Side-chain choices in an antibody Fv against a clostridial HPt domain

A histidine stood out on one helix of the site, near a patch of leucines and a short loop bearing asparagine, glycine and methionine. It belonged to the target, an HPt domain-containing protein from Clostridia. All structures and outcomes described here came from computation, with no affinity measured.

Target sequence: MEKDEKKMDIQKLSEETGCNLQAALGRLNGMEALYGRLLKKFIDDSTFQELKEAVKAEDLKAIETKAHTLKGTAANLGLDILSEKSHEIVCAVREGRPEETKALFAECEARYERILAALRRME

Starting Fv: VH: QVQLVQSGAEVKKPGASVKVSCKGSGYISDFLALHWVRQAPGQRLEWIGEIFPGFDLTKYNQKFKGRVTLTVDISASTAYMELSSLRSEDTAVYYCARYGEGMFQGTLGIWGQGTLVTVSS VL: DVVMTQSPLSLPVTPGEPASISCRSSQSLQNILGNNYLNWYLQKPGQSPQLLIYGASNRASGVPDRFSGSGSGTDFTLKISRVEAEDVGVYYCMQYLQSPYTFGQGTKVEIK

Computed backbone of the complex, before any changes:
Amino acid sequence: MEKDEKKMDIQKLSEETGCNLQAALGRLNGMEALYGRLLKKFIDDSTFQELKEAVKAEDLKAIETKAHTLKGTAANLGLDILSEKSHEIVCAVREGRPEETKALFAECEARYERILAALRRME
Amino acid sequence: QVQLVQSGAEVKKPGASVKVSCKGSGYISDFLALHWVRQAPGQRLEWIGEIFPGFDLTKYNQKFKGRVTLTVDISASTAYMELSSLRSEDTAVYYCARYGEGMFQGTLGIWGQGTLVTVSS
Amino acid sequence: DVVMTQSPLSLPVTPGEPASISCRSSQSLQNILGNNYLNWYLQKPGQSPQLLIYGASNRASGVPDRFSGSGSGTDFTLKISRVEAEDVGVYYCMQYLQSPYTFGQGTKVEIK
């Protein structure tokens, strides 16, 4: 059926991302079409690449801004592990530990790439 | 607690545009969505649209298609509603609103103070 | 668009007495999962709307238990078990099942 053909497999995606996407969908009142559109926007969002460039440039203001944006968007989608890793980057900058940002970003990048690969397979 | 503070009252002529701001405490990217609603004098509330600040996604009431634009400036933690080609019928109080803590989607628990826009005929 | 119809539109009350407000939608607000996409708001004089009830029957945080919501599908009711002076204002129902979100006409509750 056409509807089933486009329906997101939340259980499988949760397993592949390591995140509880069913709980996130529940907080969105079960609005699967909205959740799917938000996930598609996240796939195409430039914030992660901008964070990567900010870390490379050691631009602390940009690192904090982009990491905080990623933290917020990931949390809203139920990508809690990615949100937590992004938050660690924010804290490192705010608490005067900028030397930690490259290692923290490498951890964040590994998780981000796994999540994006899973999300792209559902497109 | 999150607060939404809106820009002040405006007086406009027919055919002009208005841009109302809505500044949130903290980072606006932490909001899932921000809604705009208006209320003409003595009339019911009317939903204008919503924006998802972290996702650059908007949805508009078809009634306003082509005349309304919702935007966000993440660095300023501010959302904007711009309404063009104003008519006297657009005289209203314009509100921004978001979900309350722990609630999402259509649960408009936190409202700005409102911005009166008057369009003189 | 989903049309929301409230009755009564004006409701004079005596403090301490119950009040009941009806809201009807032009189509079911219940999704396939059984959720009802209906909220109730109160707009006190000179103030912004405030959320009272979400999902037809759930009281928002800080809302007194004299307020209750019920109903499903197309017919919904807000009840105030004993009206207090601070309850005056205009009550609105709103559907958020589908875009555009739409409000009822409002019910003005005022002291006799």

Numbering ran sequentially along each chain, without a standard antibody scheme. Binder residues are marked heavy or light, and all others belong to the target. Each design was built from and compared with the best one so far, called the parent.

The first design changed Y to L at light position 37, in CDR-L1, and was predicted to be a large improvement. The tyrosine had hydrogen-bonded to the backbone of target N29 and rested against N29 and M31. Leucine kept only the packing with N29. Lost contacts did not explain a gain, although a smaller side chain may have fitted more easily beside this loop. This design became the parent.

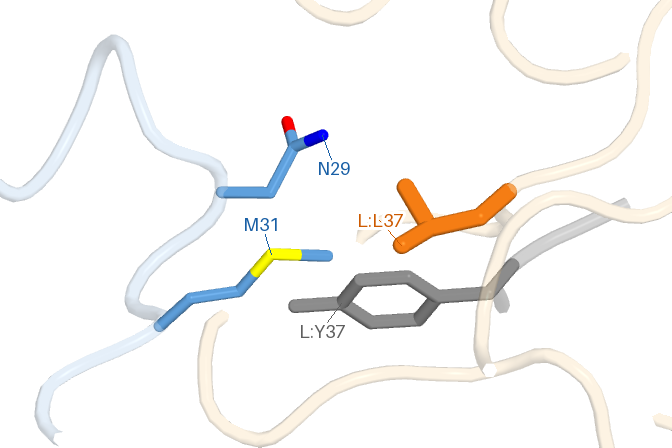
Y to L at light position 37, with the old side chain in gray, the new one in orange, and target N29 and M31 in blue. Throughout, dashed lines are the polar contacts of just the one model drawn; some don't hold up in repeat predictions, and the text doesn't count them.

The binder bearing G to N at heavy position 54, F to S at heavy position 104 and I to S at light position 32 was expected to hold the target better than the parent. In CDR-H2, glycine had only grazed target D45 and T73, whereas asparagine lay against T73 and hydrogen-bonded to it. In CDR-H3, serine traded the phenylalanine's contacts with L28, N29 and M31 for packing against R27 and a hydrogen bond to N29. Its neighbor, heavy Q105, gained a backbone-to-backbone bond with R27. Light position 32 stayed at the fringe of G30. The new polar contacts plausibly helped, but no single mutation could be credited. All three were carried forward.

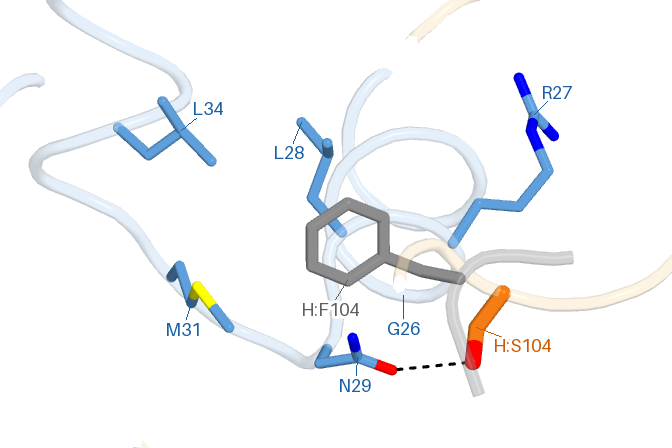
F to S at heavy position 104, beside target R27, L28, N29 and M31.

The computed affinity conferred by L to I at heavy position 32 fell far below that of the parent. This CDR-H1 leucine had touched both target L28 and N76. With isoleucine, the complex could not be modelled reliably, so there were no new contacts to inspect. The two residues are isomers, which suggested that branching next to the backbone suited this position poorly. Leucine was retained.

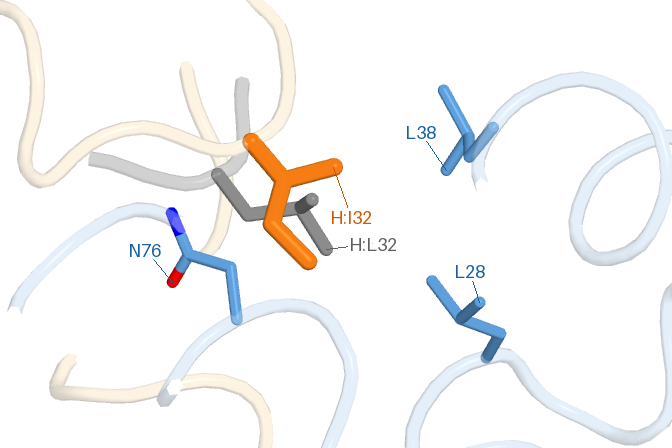
L to I at heavy position 32, with target L28, L38 and N76.

Combining Y to N at heavy position 27, D to H at heavy position 30 and D to E at heavy position 56 was likely a large setback for predicted binding. Heavy Y27 had lain against target H68 and R94 and hydrogen-bonded to R94. The shorter asparagine bonded to H68 but no longer reached the arginine. Histidine replaced the aspartate's bond to H68 with bonds to the backbone of H68 and G72, and also touched K71. At heavy position 56, a marginal contact with K41 gave way to no steady contact. Losing R94 may have mattered, though the effects could not be separated. The parent was kept.

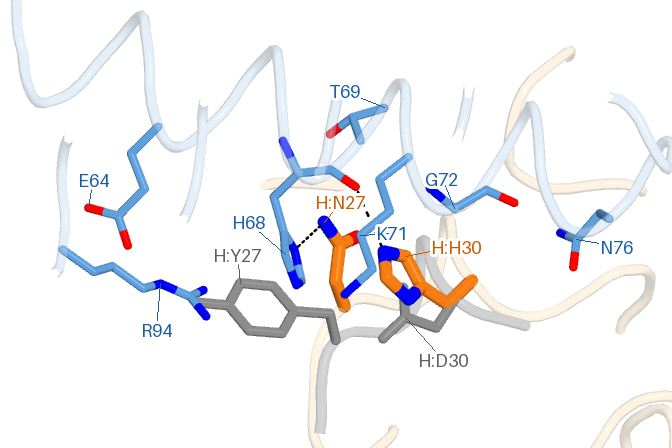
D to H at heavy position 30 and Y to N at heavy position 27, near target H68, K71, G72 and R94.

A binder with N to Y at heavy position 54, L to F at heavy position 57 and L to V at light position 97 was predicted to stick far less well than the parent. Heavy N54 had bonded to target T73, while heavy L57 had only brushed L34, R37 and L38, and light L97 had skimmed M31. No dependable arrangement emerged for the mutant. Two added rings may have crowded CDR-H2, but the light-chain mutation could not be excluded as a cause. None was adopted.

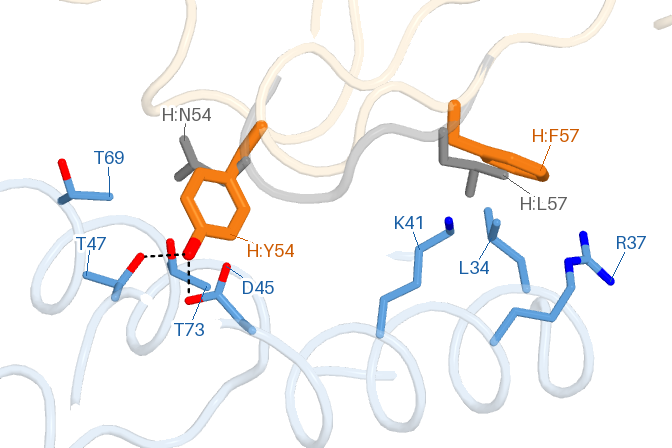
N to Y at heavy position 54 and L to F at heavy position 57, with target L34, R37, K41 and T73.

With D to E at heavy position 30, modelled affinity trailed the parent's by a wide margin. Glutamate, like aspartate, touched target H68 and hydrogen-bonded to it. The losses lay nearby, where heavy Y27 let go of R94 and heavy S29 left T69. Since the charge was unchanged, the extra methylene probably displaced the surrounding part of CDR-H1. Aspartate stayed.

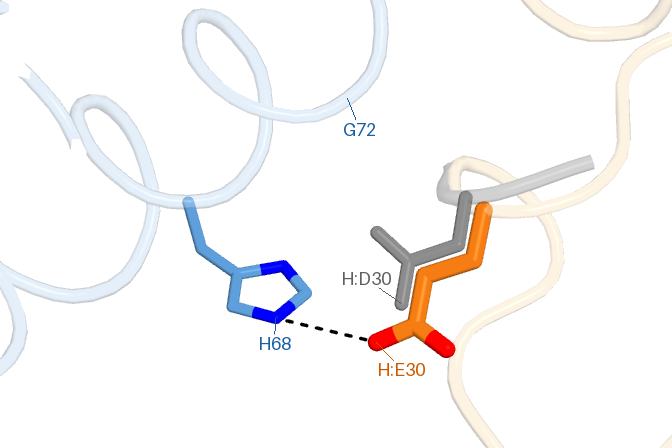
D to E at heavy position 30, beside target H68 and G72.

Changing F to H at heavy position 55 was predicted to be a severe setback. The phenylalanine had sat among target L38, K41, T73 and L77, and the histidine variant could not be placed on the target with confidence. Leucines, a threonine methyl group and the stem of a lysine offer a largely nonpolar surface, which a smaller, more polar ring presumably matched poorly. The parent was unchanged.

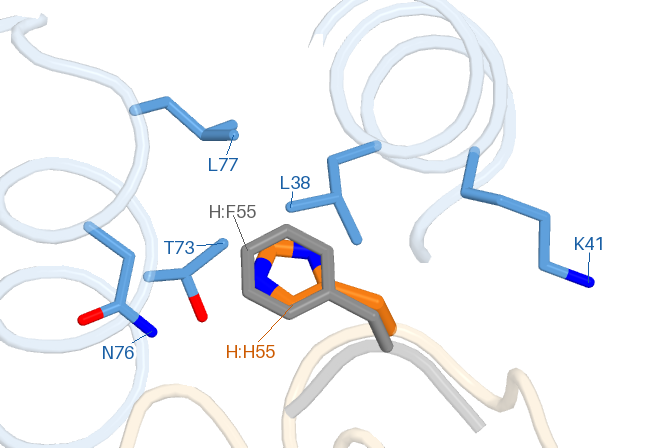
F to H at heavy position 55, among target L38, K41, T73, N76 and L77.

The Fv carrying L to V at heavy position 32, Q to G at heavy position 105 and S to H at light position 32 was expected to bind much more weakly than the parent. Before mutation, the leucine had met target L28 and N76, the glutamine's backbone had paired with that of R27, and the serine had scarcely reached G30. The new complex was too uncertain to interpret. Valine shares isoleucine's early branch, so the result agreed with the earlier one at heavy position 32, but a flexible glycine in CDR-H3 or the added histidine could also have contributed. The design was set aside.

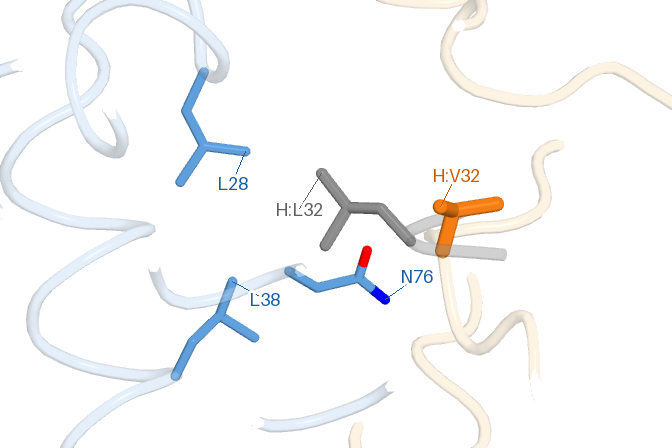
L to V at heavy position 32, with target L28, L38 and N76.

The predicted affinity given by D to N at heavy position 30 lagged far behind the parent's. Asparagine lost the aspartate's contacts with target H68 and showed only a bond from its own backbone to N76. Heavy S29 left T69, and CDR-H3 lost its hydrogen bonds to N29 and R27. Glutamate had preserved charge and asparagine size, so the position appeared to need both. Aspartate again remained.

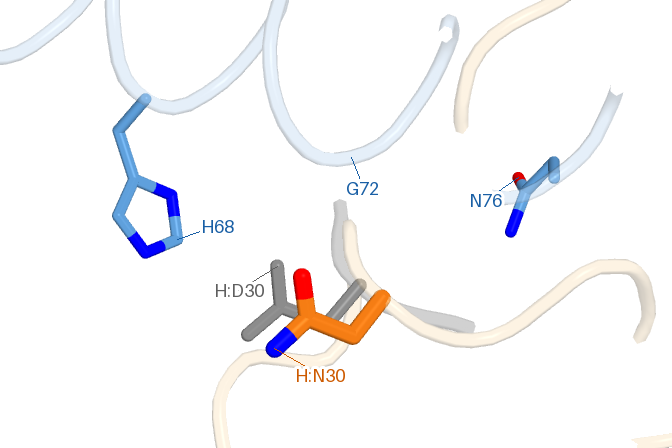
D to N at heavy position 30, near target H68, G72 and N76.

Mutating Q to Y at heavy position 105 was, by prediction, an improvement. Glutamine had engaged the target only through its backbone bond to R27. Tyrosine preserved that bond, added another from its backbone to N29, and settled against L28, M31 and L34. Elsewhere, heavy L57 gained contact with R37, while heavy L32 lost L28. The broad ring probably helped by covering nonpolar side chains that glutamine had not engaged. This design became the parent.

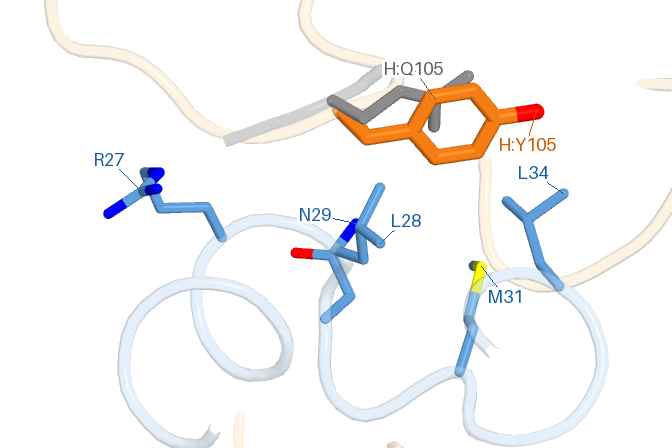
Q to Y at heavy position 105, with target R27, L28, N29, M31 and L34.

The binder bearing L to F at heavy position 57 was modelled to stick about as well as the parent. Leucine had leaned on target R37, and phenylalanine reached K41 too, but heavy N54 lost its packing against T73. The gain and loss may have cancelled. This tolerance suggested that the ring alone had not caused the earlier triple mutant's decline, although the parent had since changed. Leucine was kept.

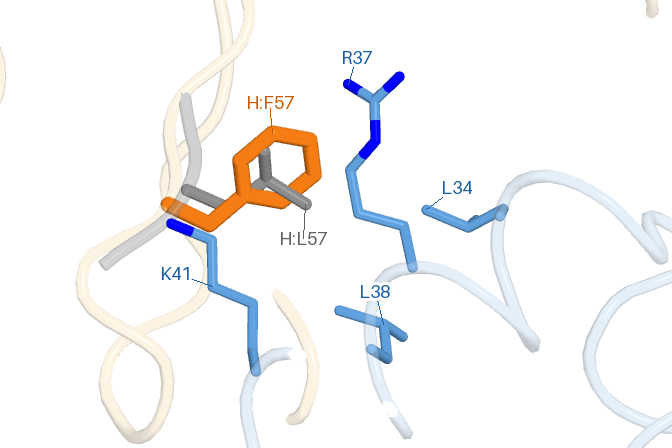
L to F at heavy position 57, beside target L34, R37, L38 and K41.

The computed affinity conferred by N to L at heavy position 54 trailed that of the parent. Leucine still touched target T73 but could not hydrogen-bond to it. Packing also lapsed between heavy S29 and T69, heavy D30 and H68, and heavy L57 and R37. Because the two side chains are similar in shape, the amide's bond may have helped seat the neighboring residues. Asparagine was retained.

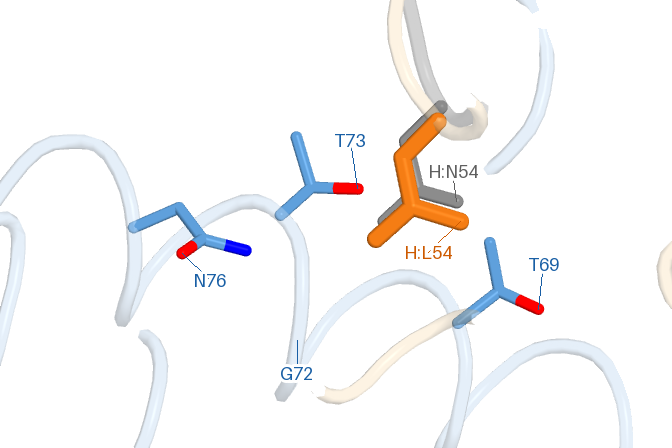
N to L at heavy position 54, near target T69, G72, T73 and N76.

The mutation F to Y at heavy position 55 was likely a setback for modelled binding. Tyrosine kept the ring's contacts with target L38, K41, T73 and L77 and added a hydrogen bond to the backbone of T73, while heavy D30 lost its packing against H68. The new bond may not have repaid the cost of stripping water from the hydroxyl. As with histidine, a more polar ring fared worse here, and phenylalanine stayed.

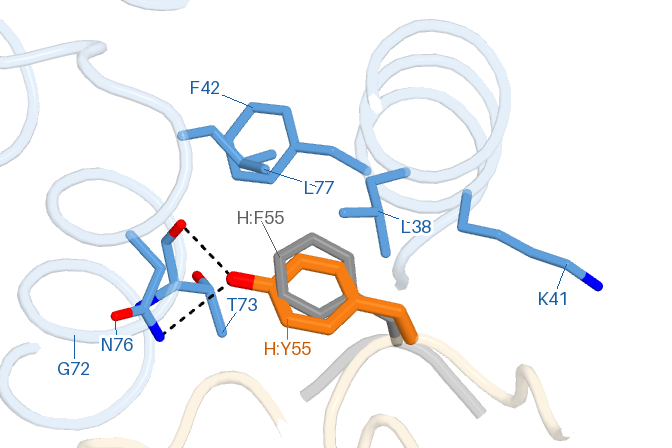
F to Y at heavy position 55, among target L38, K41, T73 and L77.

An Fv combining F to Y at heavy position 55, S to T at heavy position 104 and L to F at light position 37 was predicted to hold the target far less well than the parent. Tyrosine again added its bond to the backbone of target T73, threonine reproduced serine's contacts with R27 and N29, and phenylalanine reached M31 as well as N29. However, light N31 lost a hydrogen bond to the N29 backbone, and heavy D30 and heavy L57 lost their packing against H68 and R37, respectively. The decline exceeded that with tyrosine alone, suggesting that extra bulk from one or both other mutations was unwelcome beside the target loop. The parent stood.

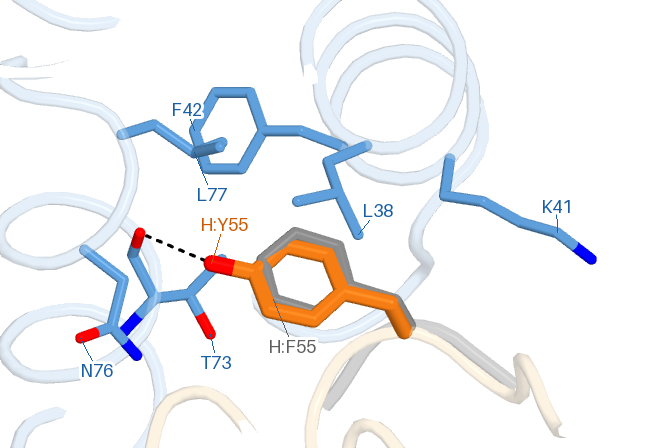
F to Y at heavy position 55, with target L38, K41, F42, T73, N76 and L77.

The best design overall was the one that introduced heavy Y105, and it also carried light L37, heavy N54, heavy S104 and light S32. Its interface was modelled with confidence, and its predicted binding far surpassed that of the starting Fv.

Final Fv: VH: QVQLVQSGAEVKKPGASVKVSCKGSGYISDFLALHWVRQAPGQRLEWIGEIFPNFDLTKYNQKFKGRVTLTVDISASTAYMELSSLRSEDTAVYYCARYGEGMSYGTLGIWGQGTLVTVSS VL: DVVMTQSPLSLPVTPGEPASISCRSSQSLQNSLGNNLLNWYLQKPGQSPQLLIYGASNRASGVPDRFSGSGSGTDFTLKISRVEAEDVGVYYCMQYLQSPYTFGQGTKVEIK

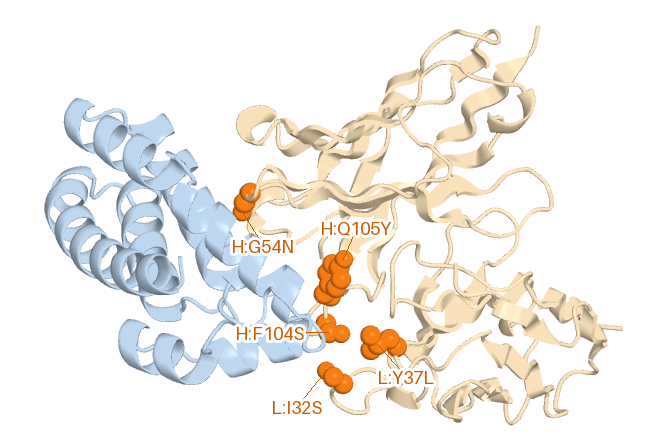
The whole final complex, with the target in pale blue, the binder in pale orange, and side chains that differ from the start as orange spheres.

For this target, the predictions favored a short carboxylate at heavy position 30 against H68, flanked by a tyrosine at heavy position 27 reaching R94 and a leucine at heavy position 32 beside N76. They favored a nonpolar aromatic ring at heavy position 55 against L38 and L77, with a small hydrogen-bonding amide at heavy position 54 for T73. Around the N29 loop, they preferred tyrosine at heavy position 105 to cover L28, M31 and L34, and leucine at light position 37. Serine at heavy position 104 fitted there too, though it was never tested alone, and heavy position 57 accepted leucine or phenylalanine.

The predictions argued against lengthening or neutralizing heavy D30, branching near the backbone at heavy position 32, polar rings at heavy position 55 and, more tentatively, aromatic bulk in general at light position 37. An extra hydrogen bond was no assurance of better predicted binding, especially when neighboring residues lost their contacts.